Scientist: The target is an HTH-like domain-containing protein from Campylobacterales.

Target sequence: MKVHRSGYYQWLKKPVSNRELENQELLIKIKEAYQDSNGIYGHRNILKDLKEIGIHVNKKRVARLMSEASLYGVGTYKT

Starting antibody Fv: VH: EVQLVESGGNLVQPGGSLRLSCEVSGFSSSFRYMSWVRQAPGQGLEWLSIIIHQYGNFYAESVKDRFTISRPDSKNTLYLQMNSLRAEDTGTYFCARGDYDYRLAMDVWGQGTTVTVSS VL: DIQMTQSPSSLSASVGDRVTITCQASQDISDYLNWYQQKPGKAPKLLIYGASNLMTGVSSKFSGSGSGTHFTLTISSLQPEDIATYYCQQNPYVETSFGGGTKVEIK

In silico complex, binder last:
């Protein structure tokens, strides 16, 4: 029987990861671009805006952060 | 250009207290990740504390109960309150900025301020 | 928690030599490893972040490599201006630490 590691982390106060902080910073910039587009832009147009101001991130990272924050471009439906 | 200037280093007796200041200036107004790092004479670098603006404060175990990092919202000044000082706290104290663009590595440092704890 | 073992603690090399400095982490830190240069009486200067990314304005004679637990800083051709103490720093989490440092001298 495999021992699940999740119980170990639940009793420890989880250390704050720098990757999570980096994601929070990136999400701030994503939200600004999304709001500037009046909610029209999806992740591809957000990525273009970020590149224009010198921020280089991959498309999957932008898409994941937008999905986690419930930011959807025009033509995207929540079912 | 971002600049960091520490001040407040002094000679203090063991058990005493001291407050260090780090003045932050330059084009960027976002100093969200600010740390204190010290260096004993002839020794290496020791990280002491970080304040993440509007998020939280974190400390090395060696200073957790004695030092307090703070940054008042109305000022561009970082503070380190040091209480119950010991001889091993003697050294040069630097403030440093973590930068989002560089994986939160410390890309800007002050010149340091010297603290001596001696009877 | 995360221990950094930096080696050597000091070294002496000739002008033009290739110099390699290593850091070993006690656990996997991915590529959250940074390198700093500190000249006597000065503040540290960030050379390399994220194991291998050279800071703007830093000479390309410096290079970093590694991932996981084993990391190196290489100076391709040592010059007098490279006399300094070099430190690694691990930062996968906000509570960070530095290696013990490597003092580099010219013989």
């Amino acid at each position: 029987m495999k021992v699940h590691r999740s119980g170990y982390y639940q009793w420890l106060k989880k250390p704050v990861s720098n990757r999570e902080l980096e994601n929070q910073e990136l999400l701030i910039k994503i939200k600004e671009a999304y709001q500037d587009s009046n909610g029209i832009y999806g992740h591809r147009n957000i990525l273009k805006d970020l590149k224009e101001i010198g921020i280089h991130v991959n498309k999957k990272r932008v898409a994941r952060l937008m999905s986690e924050a419930s930011l959807y471009g025009v033509g995207t439906y929540k079912t | 250009e971002v600049q960091l200037v520490e001040s407040g280093g002094n000679l203090v007796q063991p058990g005493g207290s001291l407050r260090l200041s780090c003045e932050v200036s330059g084009f960027s107004s976002s100093f969200r990740y600010m740390s204190w790092v010290r260096q004993a004479p002839g020794q290496g670098l020791e990280w002491l504390s970080i304040i993440i603006h509007q998020y939280g404060n974190f400390y090395a175990e060696s200073v957790k109960d004695r030092f307090t990092i703070s940054r008042p919202d109305s000022k561009n000044t970082l503070y380190l309150q040091m209480n119950s000082l010991r001889a091993e706290d003697t050294g040069t104290y630097f403030c440093a900025r973590g930068d989002y663009d560089y994986r939160l590595a410390m890309d800007v440092w002050g010149q340091g301020t010297t603290v001596t704890v001696s009877s | 928690d995360i221990q950094m073992t930096q080696s050597p603690s000091s070294l002496s090399a000739s002008v033009g030599d290739r110099v390699t400095i290593t850091c070993q982490a006690s656990q996997d830190i991915s590529d959250y490893l940074n390198w700093y240069q500190q000249k006597p009486g000065k503040a540290p200067k960030l050379l390399i972040y994220g194991a291998s990314n050279l800071m703007t304005g830093v000479s390309s004679k410096f290079s970093g490599s590694g991932s996981g637990t084993h990391f190196t800083l290489t100076i391709s051709s040592l010059q007098p201006e490279d006399i300094a103490t070099y430190y690694c720093q691990q930062n996968p989490y906000v509570e960070t630490s530095f290696g013990g440092g490597t003092k580099v001298e010219i013989k």

Colleague: Every structure and binding effect here is a model's prediction, presumably a reasonable guess, but never a measurement.

Scientist: Numbering each chain sequentially, the first step is heavy I52M with light N91H. What happens?

Colleague: Neither old residue has reliable contacts, because the starting antibody has no settled pose. The pair is disfavored by the calculation. The pose stays uncertain, so contacts offer no explanation, and the baseline stands.

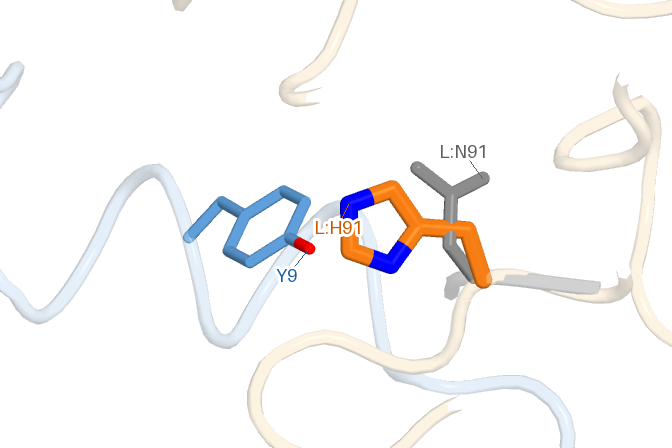
Light N91H near target Tyr9, with the old binder overlaid on the new pose, the old side chain gray, the new orange and target residues blue. Throughout, dashed lines are the polar contacts of just the one model drawn; the text follows the consensus of the predictions, so the two can differ.

Scientist: What about heavy Y100I and R103S, in CDR-H3?

Colleague: Again, the old residues have no dependable contacts. These swaps are predicted to improve binding and become the baseline. A pose emerges: heavy Ile100 lies against target Leu21, Glu22 and Glu25, while heavy Ser103 makes a backbone hydrogen bond to target Asn18 and another bond to Glu22. Smaller side chains may let the loop approach the helix, though neither swap can be credited alone.

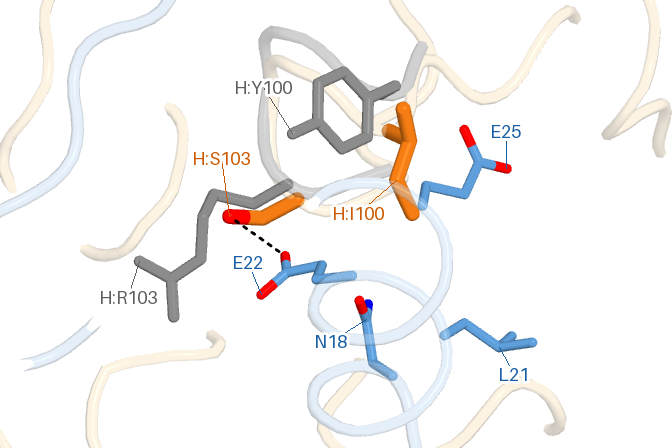
Heavy Y100I and R103S with target Asn18, Leu21, Glu22 and Glu25, the old binder overlaid on the new pose.

Scientist: And heavy D101R, where the aspartate has no steady partner?

Colleague: The calculation favors it, and it is carried forward. Heavy Arg101 rests on target Gly54 and Ile55, and the pose shifts. Heavy Ile100 trades target Leu21 for Leu26 and Ile55, while heavy Arg32 loses its salt bridge to target Glu25. The longer reach probably helps, as might removing a negative charge near a glutamate-rich helix.

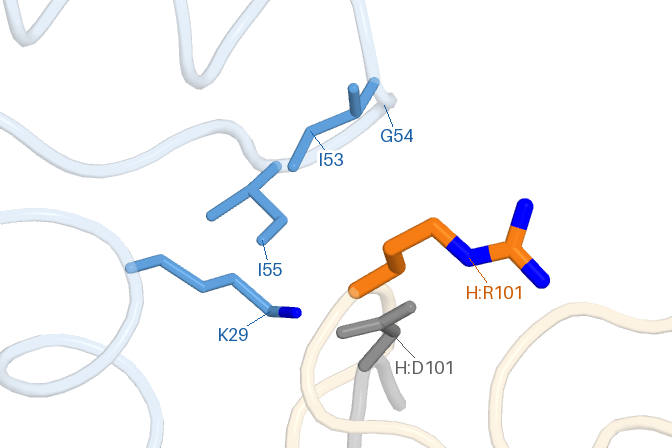
Heavy D101R with target Lys29, Ile53, Gly54 and Ile55.

Scientist: Heavy Ser103 now only grazes target Glu22. Does S103R change things?

Colleague: Predicted binding is about the same, so serine stays. The arginine forms a salt bridge with target Glu22, and the heavy Arg32 bridge returns, but heavy Ile100 loses target Leu26. Gains and losses may cancel.

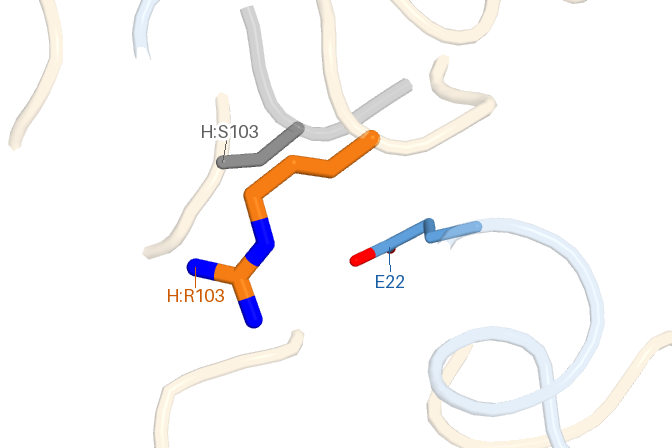
Heavy S103R with target Glu22.

Scientist: Next come heavy Y55V and light Y93V. What do those tyrosines touch?

Colleague: Heavy Tyr55 covers target Val16 and Leu21. Light Tyr93 lies along target Pro15, Val16 and Ser17, with a backbone hydrogen bond to Asn18. The pair is strongly disfavored and dropped. No reliable pose remains, perhaps because valine is too short to replace one or both rings.

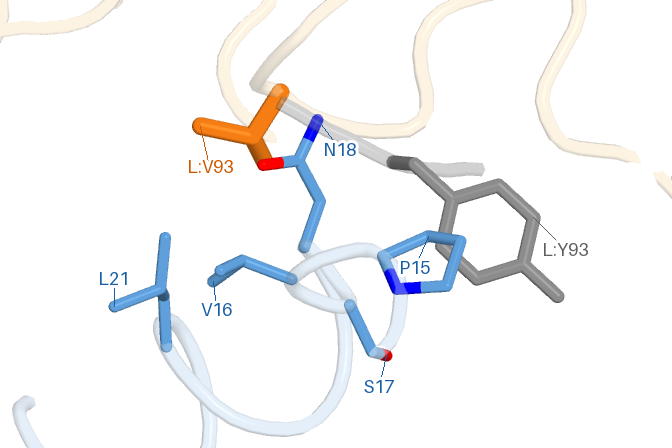
Light Y93V with target Pro15 through Asn18 and Leu21, the variant overlaid on the earlier pose.

Scientist: How about heavy F58D with I100V?

Colleague: Heavy Phe58 contacts target Val16, and heavy Ile100 meets target Glu22, Glu25, Leu26 and Ile55. The swaps are predicted to impair binding, so the baseline holds. The aspartate finds no steady partner, the valine misses target Leu26 and Ile55, and light Tyr32 loses target Arg19 and Glu22. Lost hydrophobic contact at either site could be responsible.

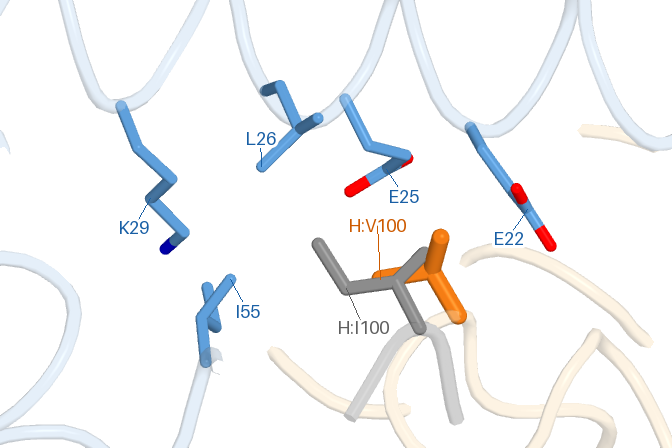
Heavy I100V with target Glu22, Glu25, Leu26, Lys29 and Ile55.

Scientist: Take the same heavy Ile100 and light Tyr93, with those contacts, and make I100A and Y93T.

Colleague: That is disfavored and set aside. The model can no longer place the antibody confidently. Both swaps remove nonpolar surface, a plausible cause, but their shares can't be separated.

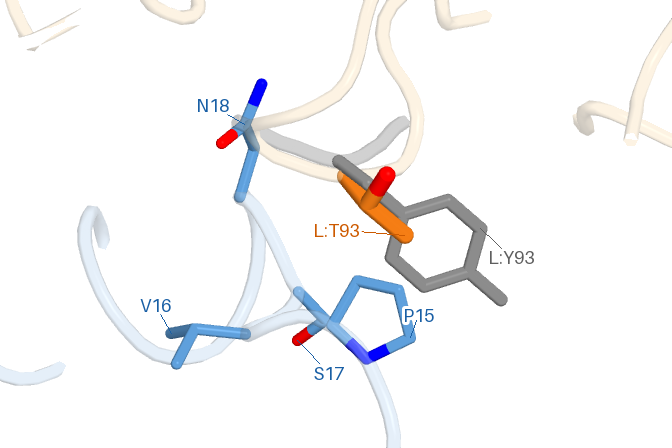
Light Y93T with target Pro15, Val16, Ser17 and Asn18.

Scientist: Back to heavy Ser103, brushing target Glu22. What does S103N do?

Colleague: The calculation is indifferent, and serine remains. Asparagine makes equally faint contact, suggesting that this position tolerates different polar side chains.

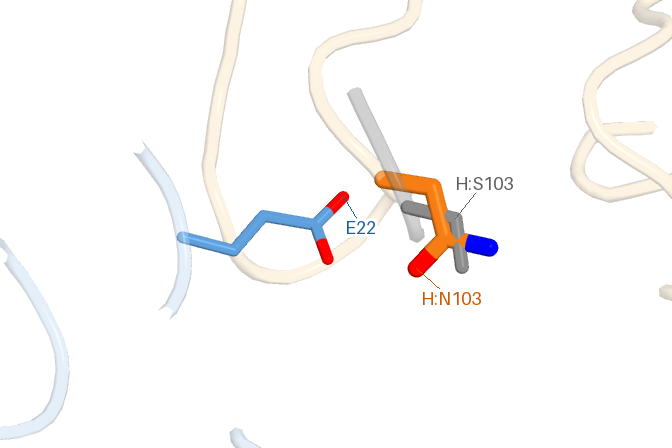
Heavy S103N with target Glu22.

Scientist: Light Asn91 has a backbone hydrogen bond to target Asn18. What about N91S?

Colleague: It is predicted to impair binding, so asparagine stays. Serine keeps that bond, and heavy Tyr33 gains contact with target Glu25, but light Tyr32 loses its hydrogen bond to target Glu22. Asparagine may help position that neighboring tyrosine.

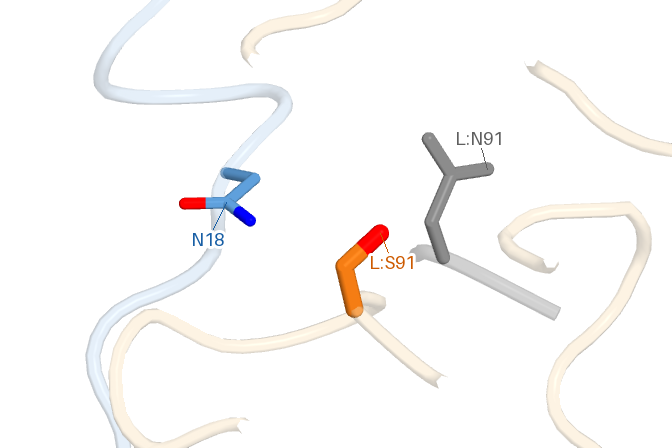
Light N91S with target Asn18.

Scientist: Then heavy Y55R with light P92A?

Colleague: Heavy Tyr55 sits on target Val16 and Leu21, and light Pro92 bonds to target Asn18 backbone to backbone. This pair is favored and becomes the baseline. The alanine preserves that bond. The arginine keeps the tyrosine's contacts, adding a salt bridge to target Glu20 and a hydrogen bond to Gln24. Its long stem and charged tip seem suited to a hydrophobic patch with a polar rim, although the alanine may contribute too.

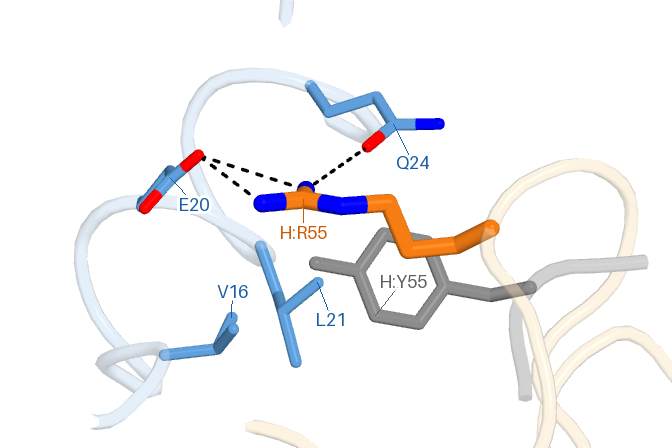
Heavy Y55R with target Val16, Glu20, Leu21 and Gln24.

Scientist: Suppose heavy Arg55, with those contacts, gets R55F, alongside heavy S103R.

Colleague: In this baseline, heavy Ser103 hydrogen-bonds to target Asn18 and Glu22. The swaps leave predicted binding essentially level and aren't kept. Heavy Phe55 gives up the polar links to target Glu20 and Gln24, retains Val16 and Leu21, and reaches Arg5, Ser6 and Tyr9. Heavy Arg103 forms a salt bridge to target Glu22. New packing may offset the lost bonds.

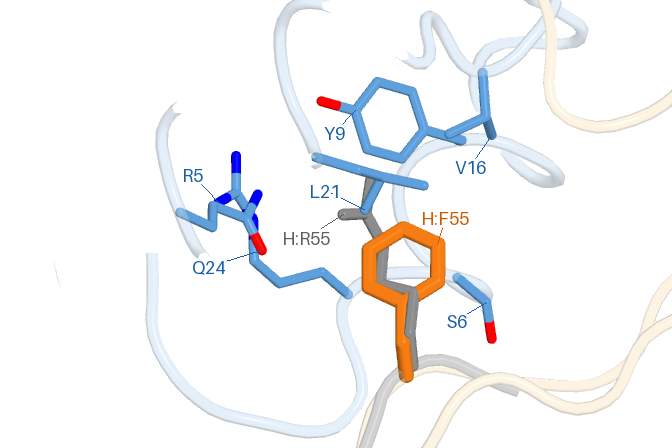
Heavy R55F with target Arg5, Ser6, Tyr9, Val16, Leu21 and Gln24, the old binder overlaid on the new pose.

Scientist: What of heavy R101I with light Y32V?

Colleague: Heavy Arg101 touches target Gly54. Light Tyr32 lies against target Asn18, Arg19 and Glu22, hydrogen-bonding to the last. The calculation disfavors this sharply, and the baseline stays. The pose becomes unreliable. Valine lacks the tyrosine's ring and hydroxyl, which could explain it, but losing the arginine may matter as well.

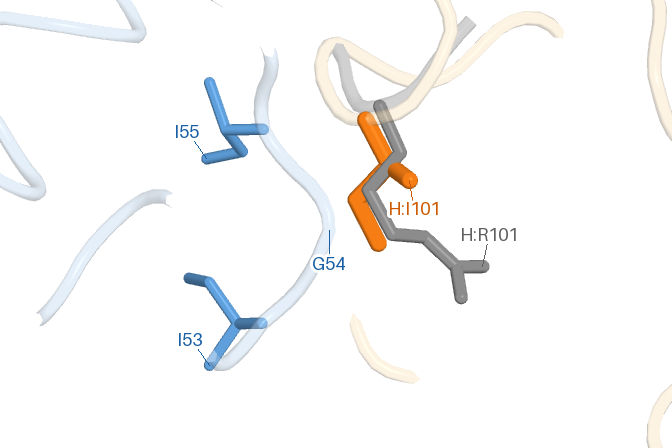
Heavy R101I with target Ile53, Gly54 and Ile55.

Scientist: Light Val94 nestles against target Val16, and their backbones share a hydrogen bond. How does V94W fare?

Colleague: It is predicted to impair binding severely, so valine stays. Tryptophan keeps both interactions, but heavy Phe58 loses target Val16. The bulky ring may crowd it out, though the contacts don't fully explain so large an effect.

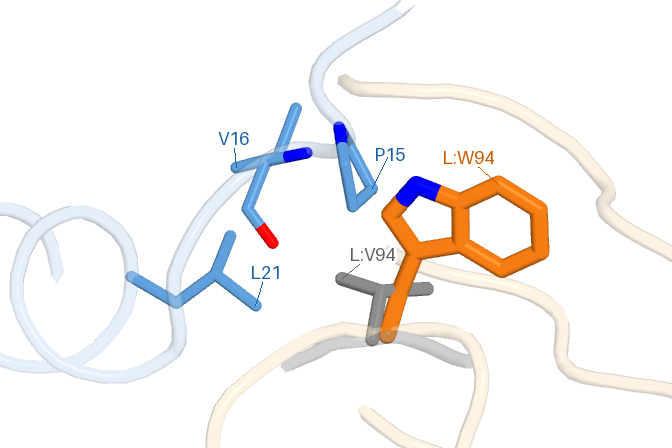
Light V94W with target Pro15, Val16 and Leu21.

Scientist: And heavy Q54G with L104F?

Colleague: Heavy Gln54 has no steady contact, while heavy Leu104 touches target Leu21. The calculation favors the pair, which joins the baseline. Heavy Phe104 spans target Leu21, Glu22 and Glu25, though heavy Arg32 and Tyr33 lose some contact with Glu25. The broad ring probably covers the helix better. The glycine has no steady partner either, but could help by changing its loop's shape.

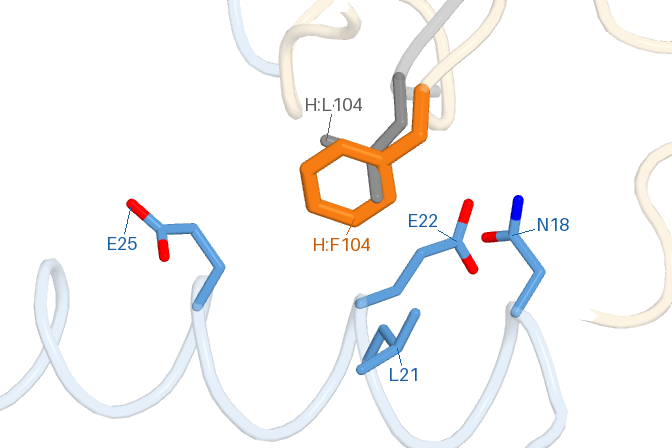
Heavy L104F with target Asn18, Leu21, Glu22 and Glu25.

Scientist: Heavy Ile52 now leans on target Leu21. What about I52L?

Colleague: There is no clear predicted difference, and isoleucine stays. Leucine makes the same contact, and heavy Tyr33 regains a hydrogen bond to target Glu25. Either isomer seems to fit.

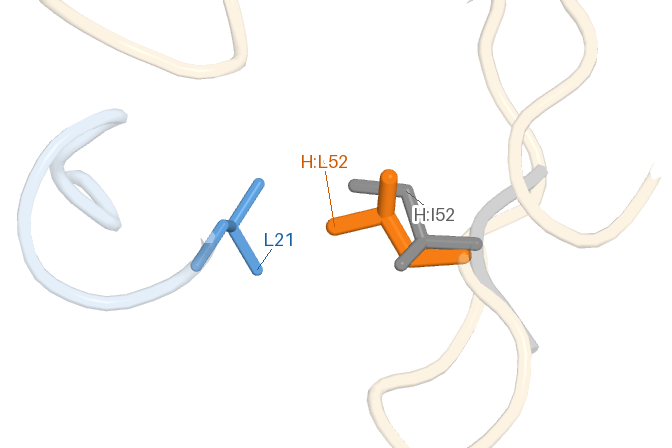
Heavy I52L with target Leu21.

Scientist: How do heavy Y33K and R101Y do?

Colleague: Heavy Tyr33 contacts target Leu21, and heavy Arg101 rests on target Gly54. Together the swaps are strongly disfavored and are dropped. Heavy Lys33 leaves target Leu21 and only skims Asn18. Heavy Tyr101 hydrogen-bonds to target Lys29 and meets Ile53 and Ile55. Replacing a ring with a charge beside the leucine may be costly, but so may removing the arginine.

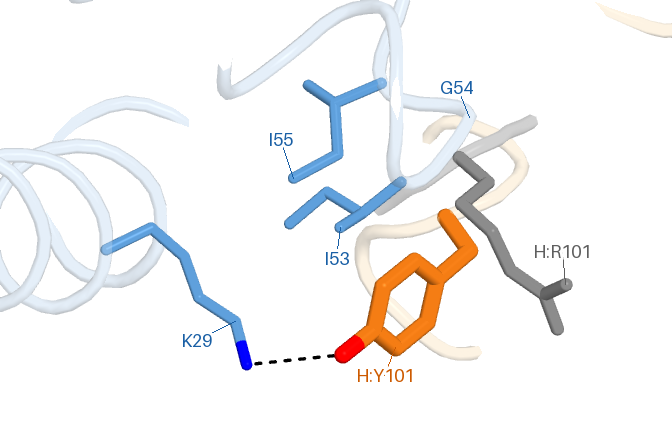
Heavy R101Y with target Lys29, Ile53, Gly54 and Ile55.

Scientist: Which design comes out best overall?

Colleague: The one carrying heavy Q54G, Y55R, Y100I, D101R, R103S and L104F, plus light P92A. It is predicted to bind far better than the start, with moderate confidence in the interface.

Final sequences: VH: EVQLVESGGNLVQPGGSLRLSCEVSGFSSSFRYMSWVRQAPGQGLEWLSIIIHGRGNFYAESVKDRFTISRPDSKNTLYLQMNSLRAEDTGTYFCARGDIRYSFAMDVWGQGTTVTVSS VL: DIQMTQSPSSLSASVGDRVTITCQASQDISDYLNWYQQKPGKAPKLLIYGASNLMTGVSSKFSGSGSGTHFTLTISSLQPEDIATYYCQQNAYVETSFGGGTKVEIK

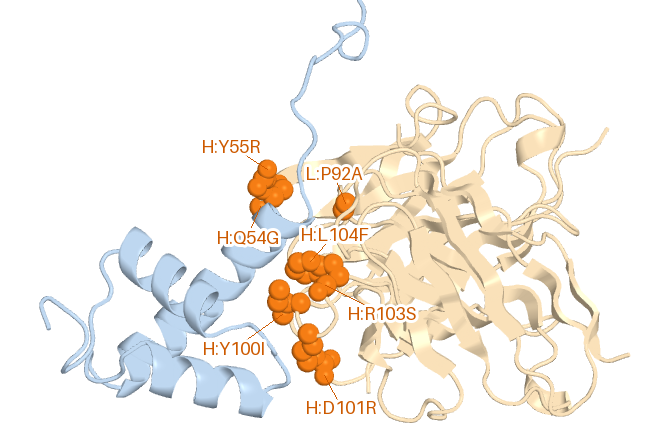
The final complex, with the target pale blue, the binder pale orange and side chains that differ from the start as orange spheres.

Scientist: So what does this target want from a binder?

Colleague: The predictions favor nonpolar cover for target Val16 and Leu21, supplied by heavy Tyr33, Ile52, Phe58 and Phe104 and a compact light Val94. Heavy Ile100 extends that cover to target Leu26 and Ile55. Around it, they favor arginine over aspartate at heavy 101, and a long or aromatic side chain at heavy 55. Heavy Arg32 and Arg55 pair with target Glu25 and Glu20, while heavy 103 accepts serine, asparagine or arginine.

On the light chain, they favor keeping Tyr32 against target Asn18, Arg19 and Glu22, Tyr93 along target Pro15 and Ser17, and Asn91 within a loop whose backbone bonds to target Val16 and Asn18.

They argue against tryptophan at light 94 and serine at light 91. Shrinking heavy Ile100 or replacing the contacting aromatics with small or charged residues also looks risky, though that evidence comes from paired swaps, and heavy 55 does accept arginine. An extra salt bridge or hydrogen bond alone is no guarantee of better predicted binding.